# Editing a minibinder against a contact-dependent growth inhibition immunity protein

The target is a contact-dependent growth inhibition system immunity protein from Nocardioidaceae.

Target sequence: MARDRIQELPRKSLSQLEGDDWGDAPDGATPLIKKVHALRHKPVSDLSDEDLRLLLGQGEGLQWLVPIALERLELDPCASGDMAPGALREQVARVSAEYWQRHAAERTRLESVPGCDEE

Starting minibinder, 65 residues: MKTVEEKYAEELPKFPKWARSVLIRLLKELEAGEEVNPERIQFLLEGIKLLPPELRDFVRKIFGF

The two are predicted to dock like this:
Amino acid sequence: MARDRIQELPRKSLSQLEGDDWGDAPDGATPLIKKVHALRHKPVSDLSDEDLRLLLGQGEGLQWLVPIALERLELDPCASGDMAPGALREQVARVSAEYWQRHAAERTRLESVPGCDEE
Amino acid sequence: MKTVEEKYAEELPKFPKWARSVLIRLLKELEAGEEVNPERIQFLLEGIKLLPPELRDFVRKIFGF
Repeated sequence: MARDRIQELPRKSLSQLEGDDWGDAPDGATPLIKKVHALRHKPVSDLSDEDLRLLLGQGEGLQWLVPIALERLELDPCASGDMAPGALREQVARVSAEYWQRHAAERTRLESVPGCDEE
Repeated sequence: MKTVEEKYAEELPKFPKWARSVLIRLLKELEAGEEVNPERIQFLLEGIKLLPPELRDFVRKIFGF
């Protein structure tokens, strides 16, 4: 039961998990702003590697998205979405120091993921 | 020791919900002395163009644009 906590969240979006619904993107929004608004409504289990990379880069929903990203990286350290190989790992590594101080076990998991450029 | 929400209690409610949420997080990071991911700065720069002039000026003053 406890090991499936991420699976208990698959049908919920960040808007639902946070209790903070931004609504639709404003008229004239750039592609970036439109994408972030849309992704906040997407179930977290449905987020692609690129979706995760983008949201993590924006500092969105770290407590829910970092564990998901770590699972993806543990299966494929080169996960990238639409960017260069390893782009997801790079964004996870840029997560704030404040987050890592509160989540030491996840920090250890990230440090155990091999680099994408392993030879 | 006032929170970001208390310090800017008159200004923050004037912002739309998406901008308010982003601003609160950025202001807290600045107070903590953290480096901000450039992709978040890009969001801010694009987002302020969608705000009324007085709200844009507030953001520019706080972040030094």

Every structure and every change in binding described here is a prediction, not a measurement.

1. Together, R25K, N37Q and R56A are predicted to stabilize the complex greatly relative to the starting design. In binder helix 2, K25 keeps the salt bridge to target E60, although it lies near the like charge of target R40. Loop residue 37 moves its hydrogen bond from target Q91 to R94, and binder E39 switches its salt bridge from target R53 to R94. Position 56, in helix 4, has no steady target contact before or after. The new pairing with R94 may underlie the gain, but no edit is tested alone. All three are carried forward.

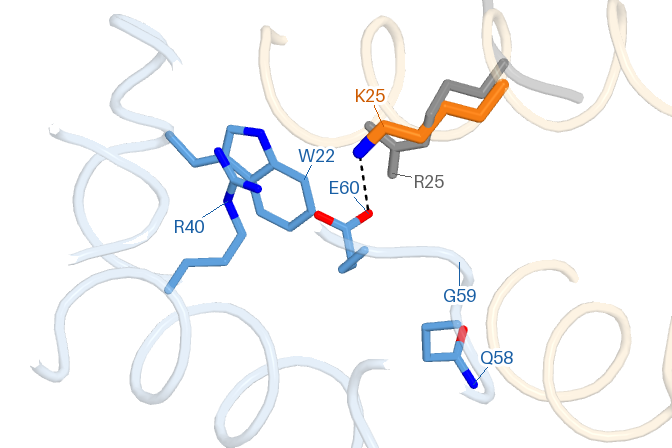
Binder edit R25K, with the old side chain in gray, the new one in orange, and target W22, R40, Q58 and E60 in blue. Here and below, any dashes link polar atoms that lie close in one sampled model; the description keeps to bonds found in a majority of the models.

2. With R40K and L50E, both in binder helix 3, predicted binding deteriorates sharply versus the best design so far. Binder R40 rests against target Q58 and hydrogen-bonds to its backbone, while L50 covers target G28 and A29. The variant cannot be placed reliably on the target, so its contacts are unknown. Lysine may not reproduce arginine's hydrogen-bonding geometry, and glutamate may be too polar for the patch that leucine covers.

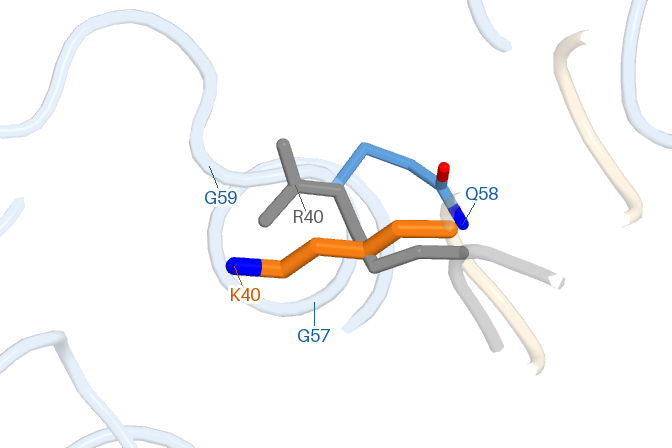
Binder edit R40K beside target G57, Q58 and G59.

3. Computed affinity after Q42I and L50H stands far below that of the best design so far. In helix 3, binder Q42 lies against target L32, and L50 against target G28 and A29; neither replacement keeps a steady contact. Hydrogen bonds from binder E39 to target Q58 and from binder E46 to target T30 also disappear. New contacts with target G57 and the R94 backbone apparently cannot make up for this loosening along the helix.

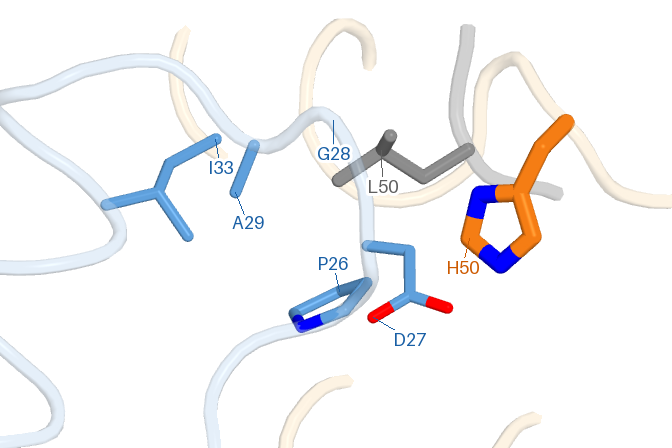
Binder edit L50H near target P26, D27, G28 and A29.

4. If the binder is given W18V and E39Y, it is expected to bind the target much worse. W18, in helix 2, nestles against target W22, P26 and H37. E39, in helix 3, makes a backbone hydrogen bond with target Q58 and a salt bridge with target R94. No dependable arrangement emerges for the variant, but valine is probably too small to replace the indole ring, and tyrosine lacks the charge for a salt bridge.

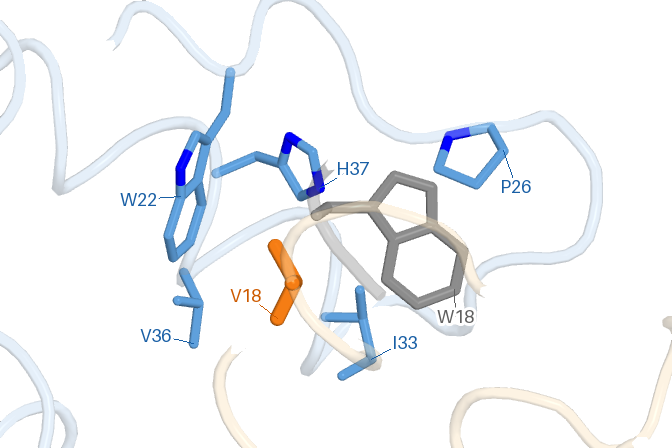
Binder edit W18V among target W22, P26, I33 and H37.

5. Introducing W18F and E39D lowers the binder's predicted affinity. F18 keeps tryptophan's partners and adds target I33. D39 retains the backbone hydrogen bond with target Q58 and touches G57, but the shorter acid loses the salt bridge to R94. Elsewhere, binder S21 and K25 gain hydrogen bonds while binder R40 loses one. The setback is milder than in variant 4, suggesting that keeping an aromatic ring, an acid, or both preserves part of the fit.

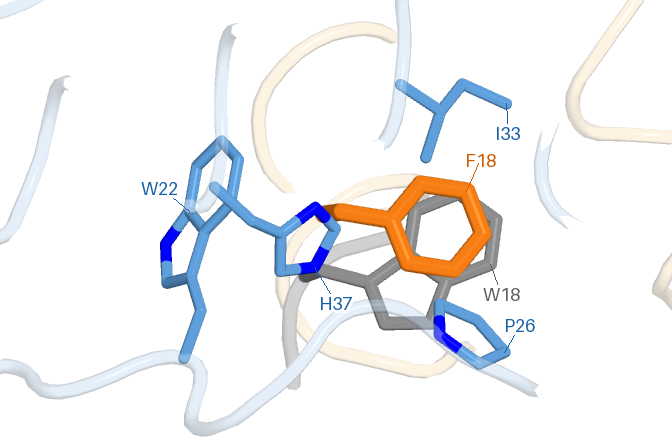
Binder edit W18F with target W22, P26, I33 and H37.

6. E34D, E35N and E46D are predicted to destabilize the complex markedly. In the binder's loop, shortening E34 removes its contact with target S96, while position 35 has no steady partner either way. In helix 3, D46 still hydrogen-bonds to target T30 but leans on I33 in place of L32. Aspartate keeps glutamate's charge with one methylene less, so reach may matter at 34 or 46, though these small shifts do not fully explain so large a loss.

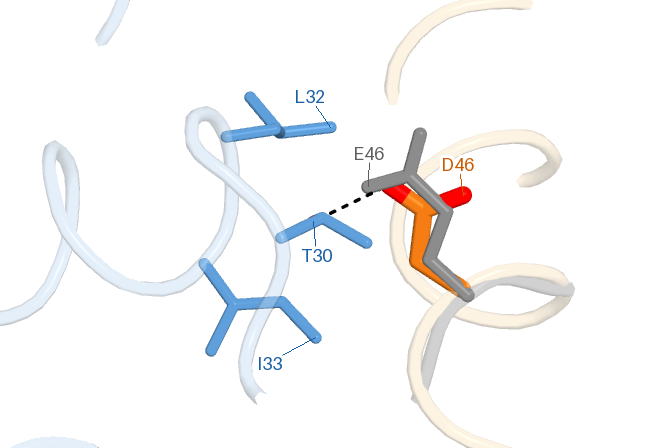
Binder edit E46D beside target T30, L32 and I33.

7. With K17Y and R40N, modelled binding falls far behind that of the best design so far. Binder K17, in helix 2, forms a salt bridge with target D20, and binder R40 reaches the backbone of target Q58. The variant's position on the target is uncertain. Both edits remove a positive charge, and the likely costs are the ion pair at 17 and the long reach at 40.

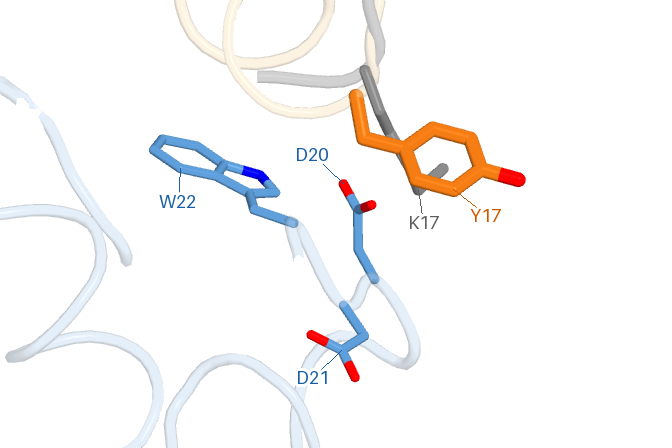
Binder edit K17Y near target D20, D21 and W22.

8. Predicted affinity after F43I, E46D and L50Y is far lower than that of the best design so far. The original residues line one face of binder helix 3: F43 sits against target L32, I33, V36 and Q58, E46 hydrogen-bonds to target T30, and L50 covers target G28 and A29. The variant yields no trustworthy complex. Shrinking two side chains and enlarging the third plausibly spoils the match between the surfaces.

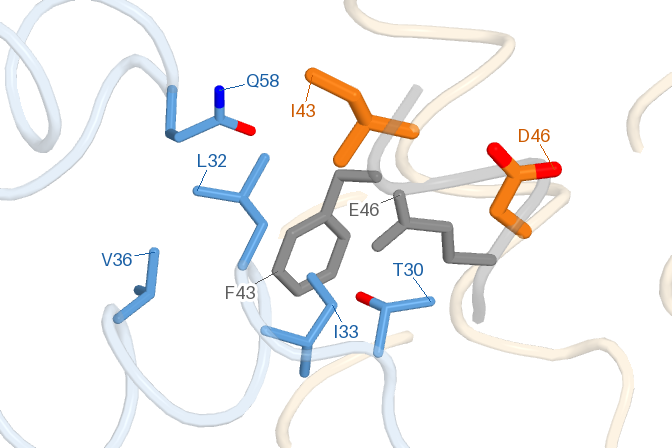
Binder edits F43I and E46D with target T30, L32, I33, V36 and Q58.

9. Given M1G and I62V, the binder is expected to bind the target better than the best design so far. Position 1 is at the binder's N-terminus and position 62 is in helix 4. Neither touches the target steadily before or after, so their contacts do not explain the gain. The smaller side chains might act indirectly, through the way the binder's own fold settles. Both edits are carried forward.

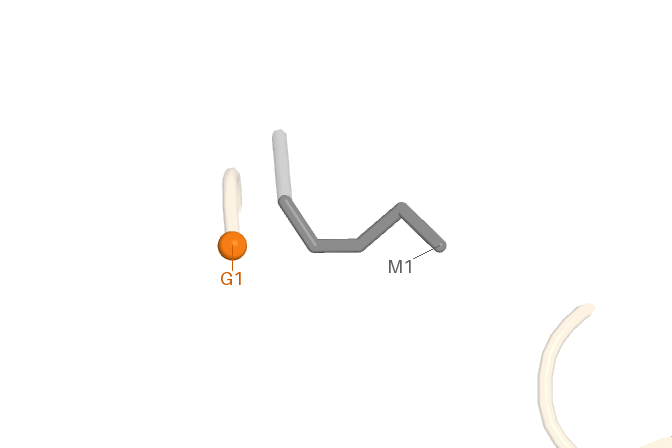
Binder edit M1G, with no target residue close enough to be drawn.

10. E34Q, E39K and R40K are predicted to destabilize the complex severely. In the best design so far, binder E34 lies against target S96 and A97 and hydrogen-bonds to the backbone of A97 and E98, while binder E39 and R40 both hold target Q58. The new contacts cannot be assigned with confidence. Charge reversal at 39 is a reasonable suspect, since it would turn attraction to target R94 into repulsion, but R40K also appears in unfavorable variant 2.

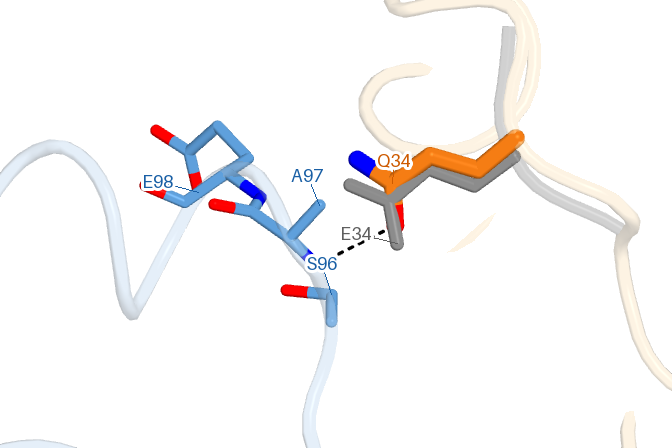
Binder edit E34Q beside target S96, A97 and E98.

11. With K17Y, F43W and L50I, computed binding deteriorates steeply versus the best design so far. No reliable binding mode is found, leaving only the old contacts as a guide. Tyrosine cannot keep the salt bridge to target D20, tryptophan may be too bulky for phenylalanine's place against target L32, I33 and V36, and β-branched isoleucine may fit less well over target G28 and A29.

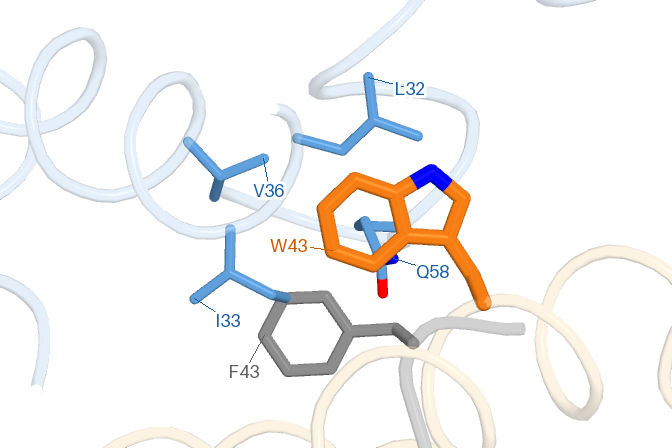
Binder edit F43W among target L32, I33, V36 and Q58.

12. Modelled affinity after E39H and F43L stands far below that of the best design so far. H39 hydrogen-bonds to the backbone of target G57, giving up both the bond to Q58 and the salt bridge to R94. L43 still meets target L32, I33 and Q58 but no longer reaches V36. Binder Q42, E46 and L50 also lose contacts, suggesting that the disturbance spreads along helix 3.

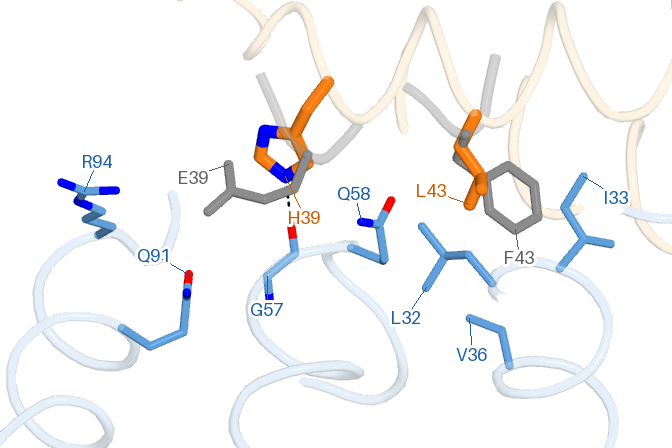
Binder edits F43L and E39H with target L32, I33, V36, G57, Q58 and R94.

13. If the binder receives E39A and R40H, it is predicted to bind much more weakly. A39 keeps the backbone hydrogen bond with target Q58, and H40 makes the same kinds of contact with Q58 as arginine does. The salt bridge to target R94 is gone, however, and several contacts of binder helix 2 rearrange. The missing ion pair is a plausible cause, consistent with variants 5 and 12, though the loss of arginine's charge may contribute.

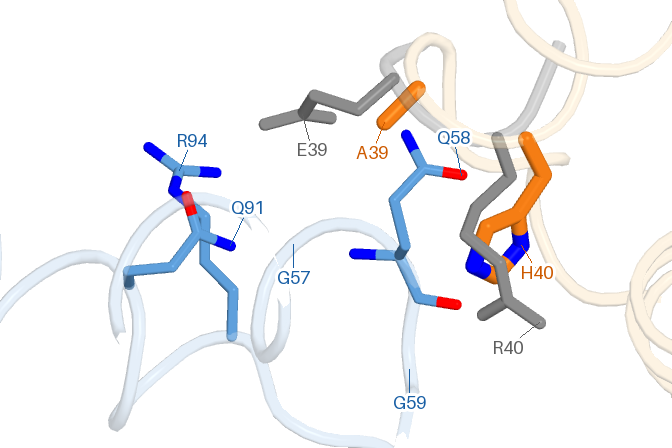
Binder edits R40H and E39A near target G57, Q58, Q91 and R94.

14. Introducing Q37D, E46D and L50N greatly decreases predicted affinity. Binder Q37 only grazes target R94, and D37 has no steady partner. D46 stays against target T30 but loses the hydrogen bond, while N50 leaves target G28 and A29 and merely brushes D27. Binder E39 also loses its bonds to target Q58 and R94, and binder Q42 parts from target L32. A shorter acid at 46 and a polar residue at 50 may leave helix 3 poorly seated.

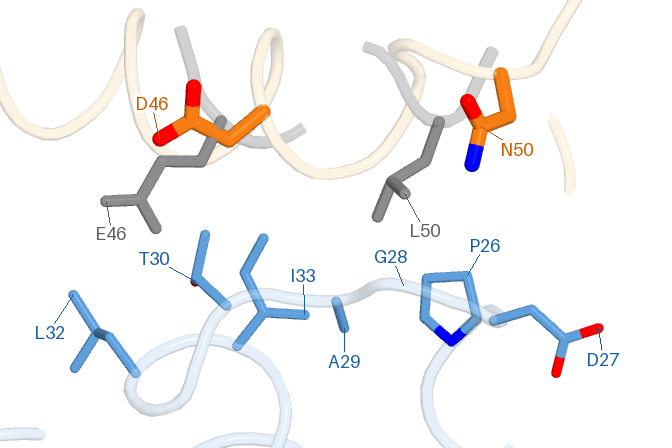
Binder edits E46D and L50N with target D27, G28, A29 and T30.

15. F43A and G47L are predicted to make the complex far less stable. Binder F43 fills the space beside target L32, I33, V36 and Q58, and G47, one helical turn along, is only just in contact with I33. The variant has no convincing placement. Alanine probably leaves a hydrophobic gap, while leucine may crowd a spot where glycine allows a close approach.

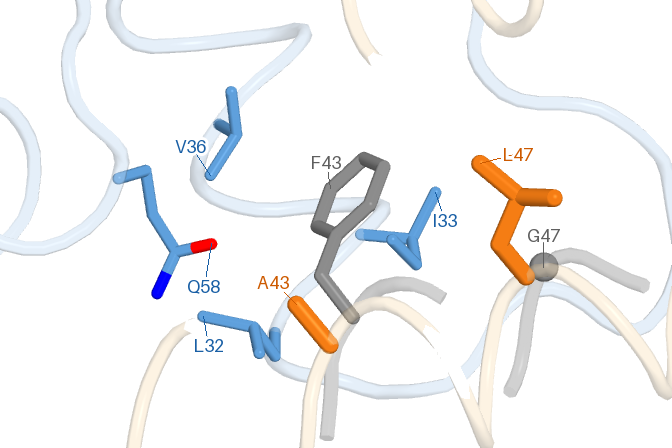
Binder edits F43A and G47L beside target L32, I33, V36 and Q58.

16. With E39D, R40D and F43L, predicted binding is much poorer than for the best design so far. The original residues engage target R94, Q58 and the hydrophobic patch around I33; the variant's geometry is too uncertain to read. In earlier variants, D39 misses target R94 and L43 misses target V36. Those defects may recur here, compounded by a short acid replacing the long, basic side chain at binder position 40.

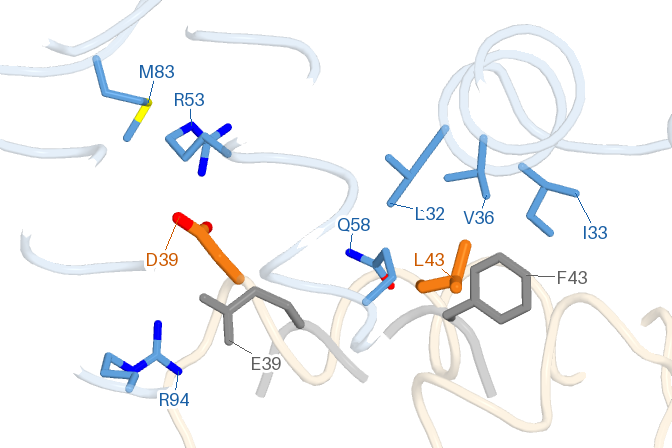
Binder edits F43L and E39D with target L32, I33, V36, R53, Q58 and R94.

The best design overall is variant 9, which carries M1G, R25K, N37Q, R56A and I62V. It is predicted to bind far better than the starting design, and its interface is modelled with confidence.

Final sequence: GKTVEEKYAEELPKFPKWARSVLIKLLKELEAGEEVQPERIQFLLEGIKLLPPELADFVRKVFGF

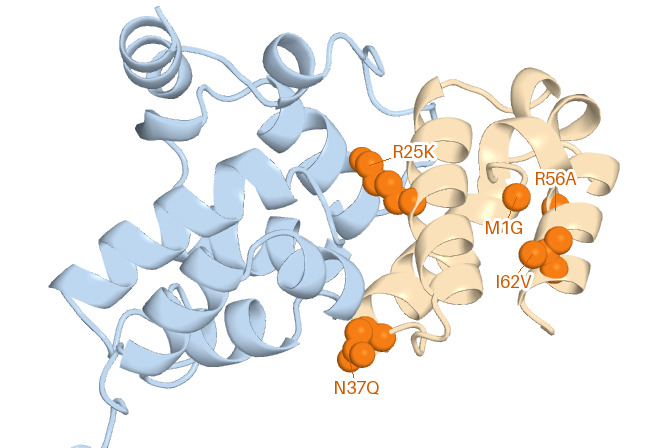
The whole final complex, with the target in pale blue, the binder in pale orange, and side chains that differ from the start as orange spheres.

The predictions favor a binder that engages this target through helices 2 and 3. On helix 3, they favor phenylalanine at 43 against target L32, I33 and V36, and leucine at 50 over target G28 and A29. Long polar side chains surround these: E39 for target R94, R40 for the backbone of target Q58, Q42 for target L32, and E46 for target T30. On helix 2, they favor a large aromatic residue at 18 against target W22, P26 and H37, with positive charges at 17 and 25 facing target D20 and E60. Between the helices, binder E34 reaches target S96 through E98.

The changes to avoid are shortening the interface glutamates, removing or reversing the charges at binder positions 17, 39 and 40, resizing W18, F43 or G47, and replacing L50. Because every variant combines edits, these preferences are inferences about individual positions. The predicted gains come from conservative edits around the main contacts and from edits away from the target, with the central side chains left in place.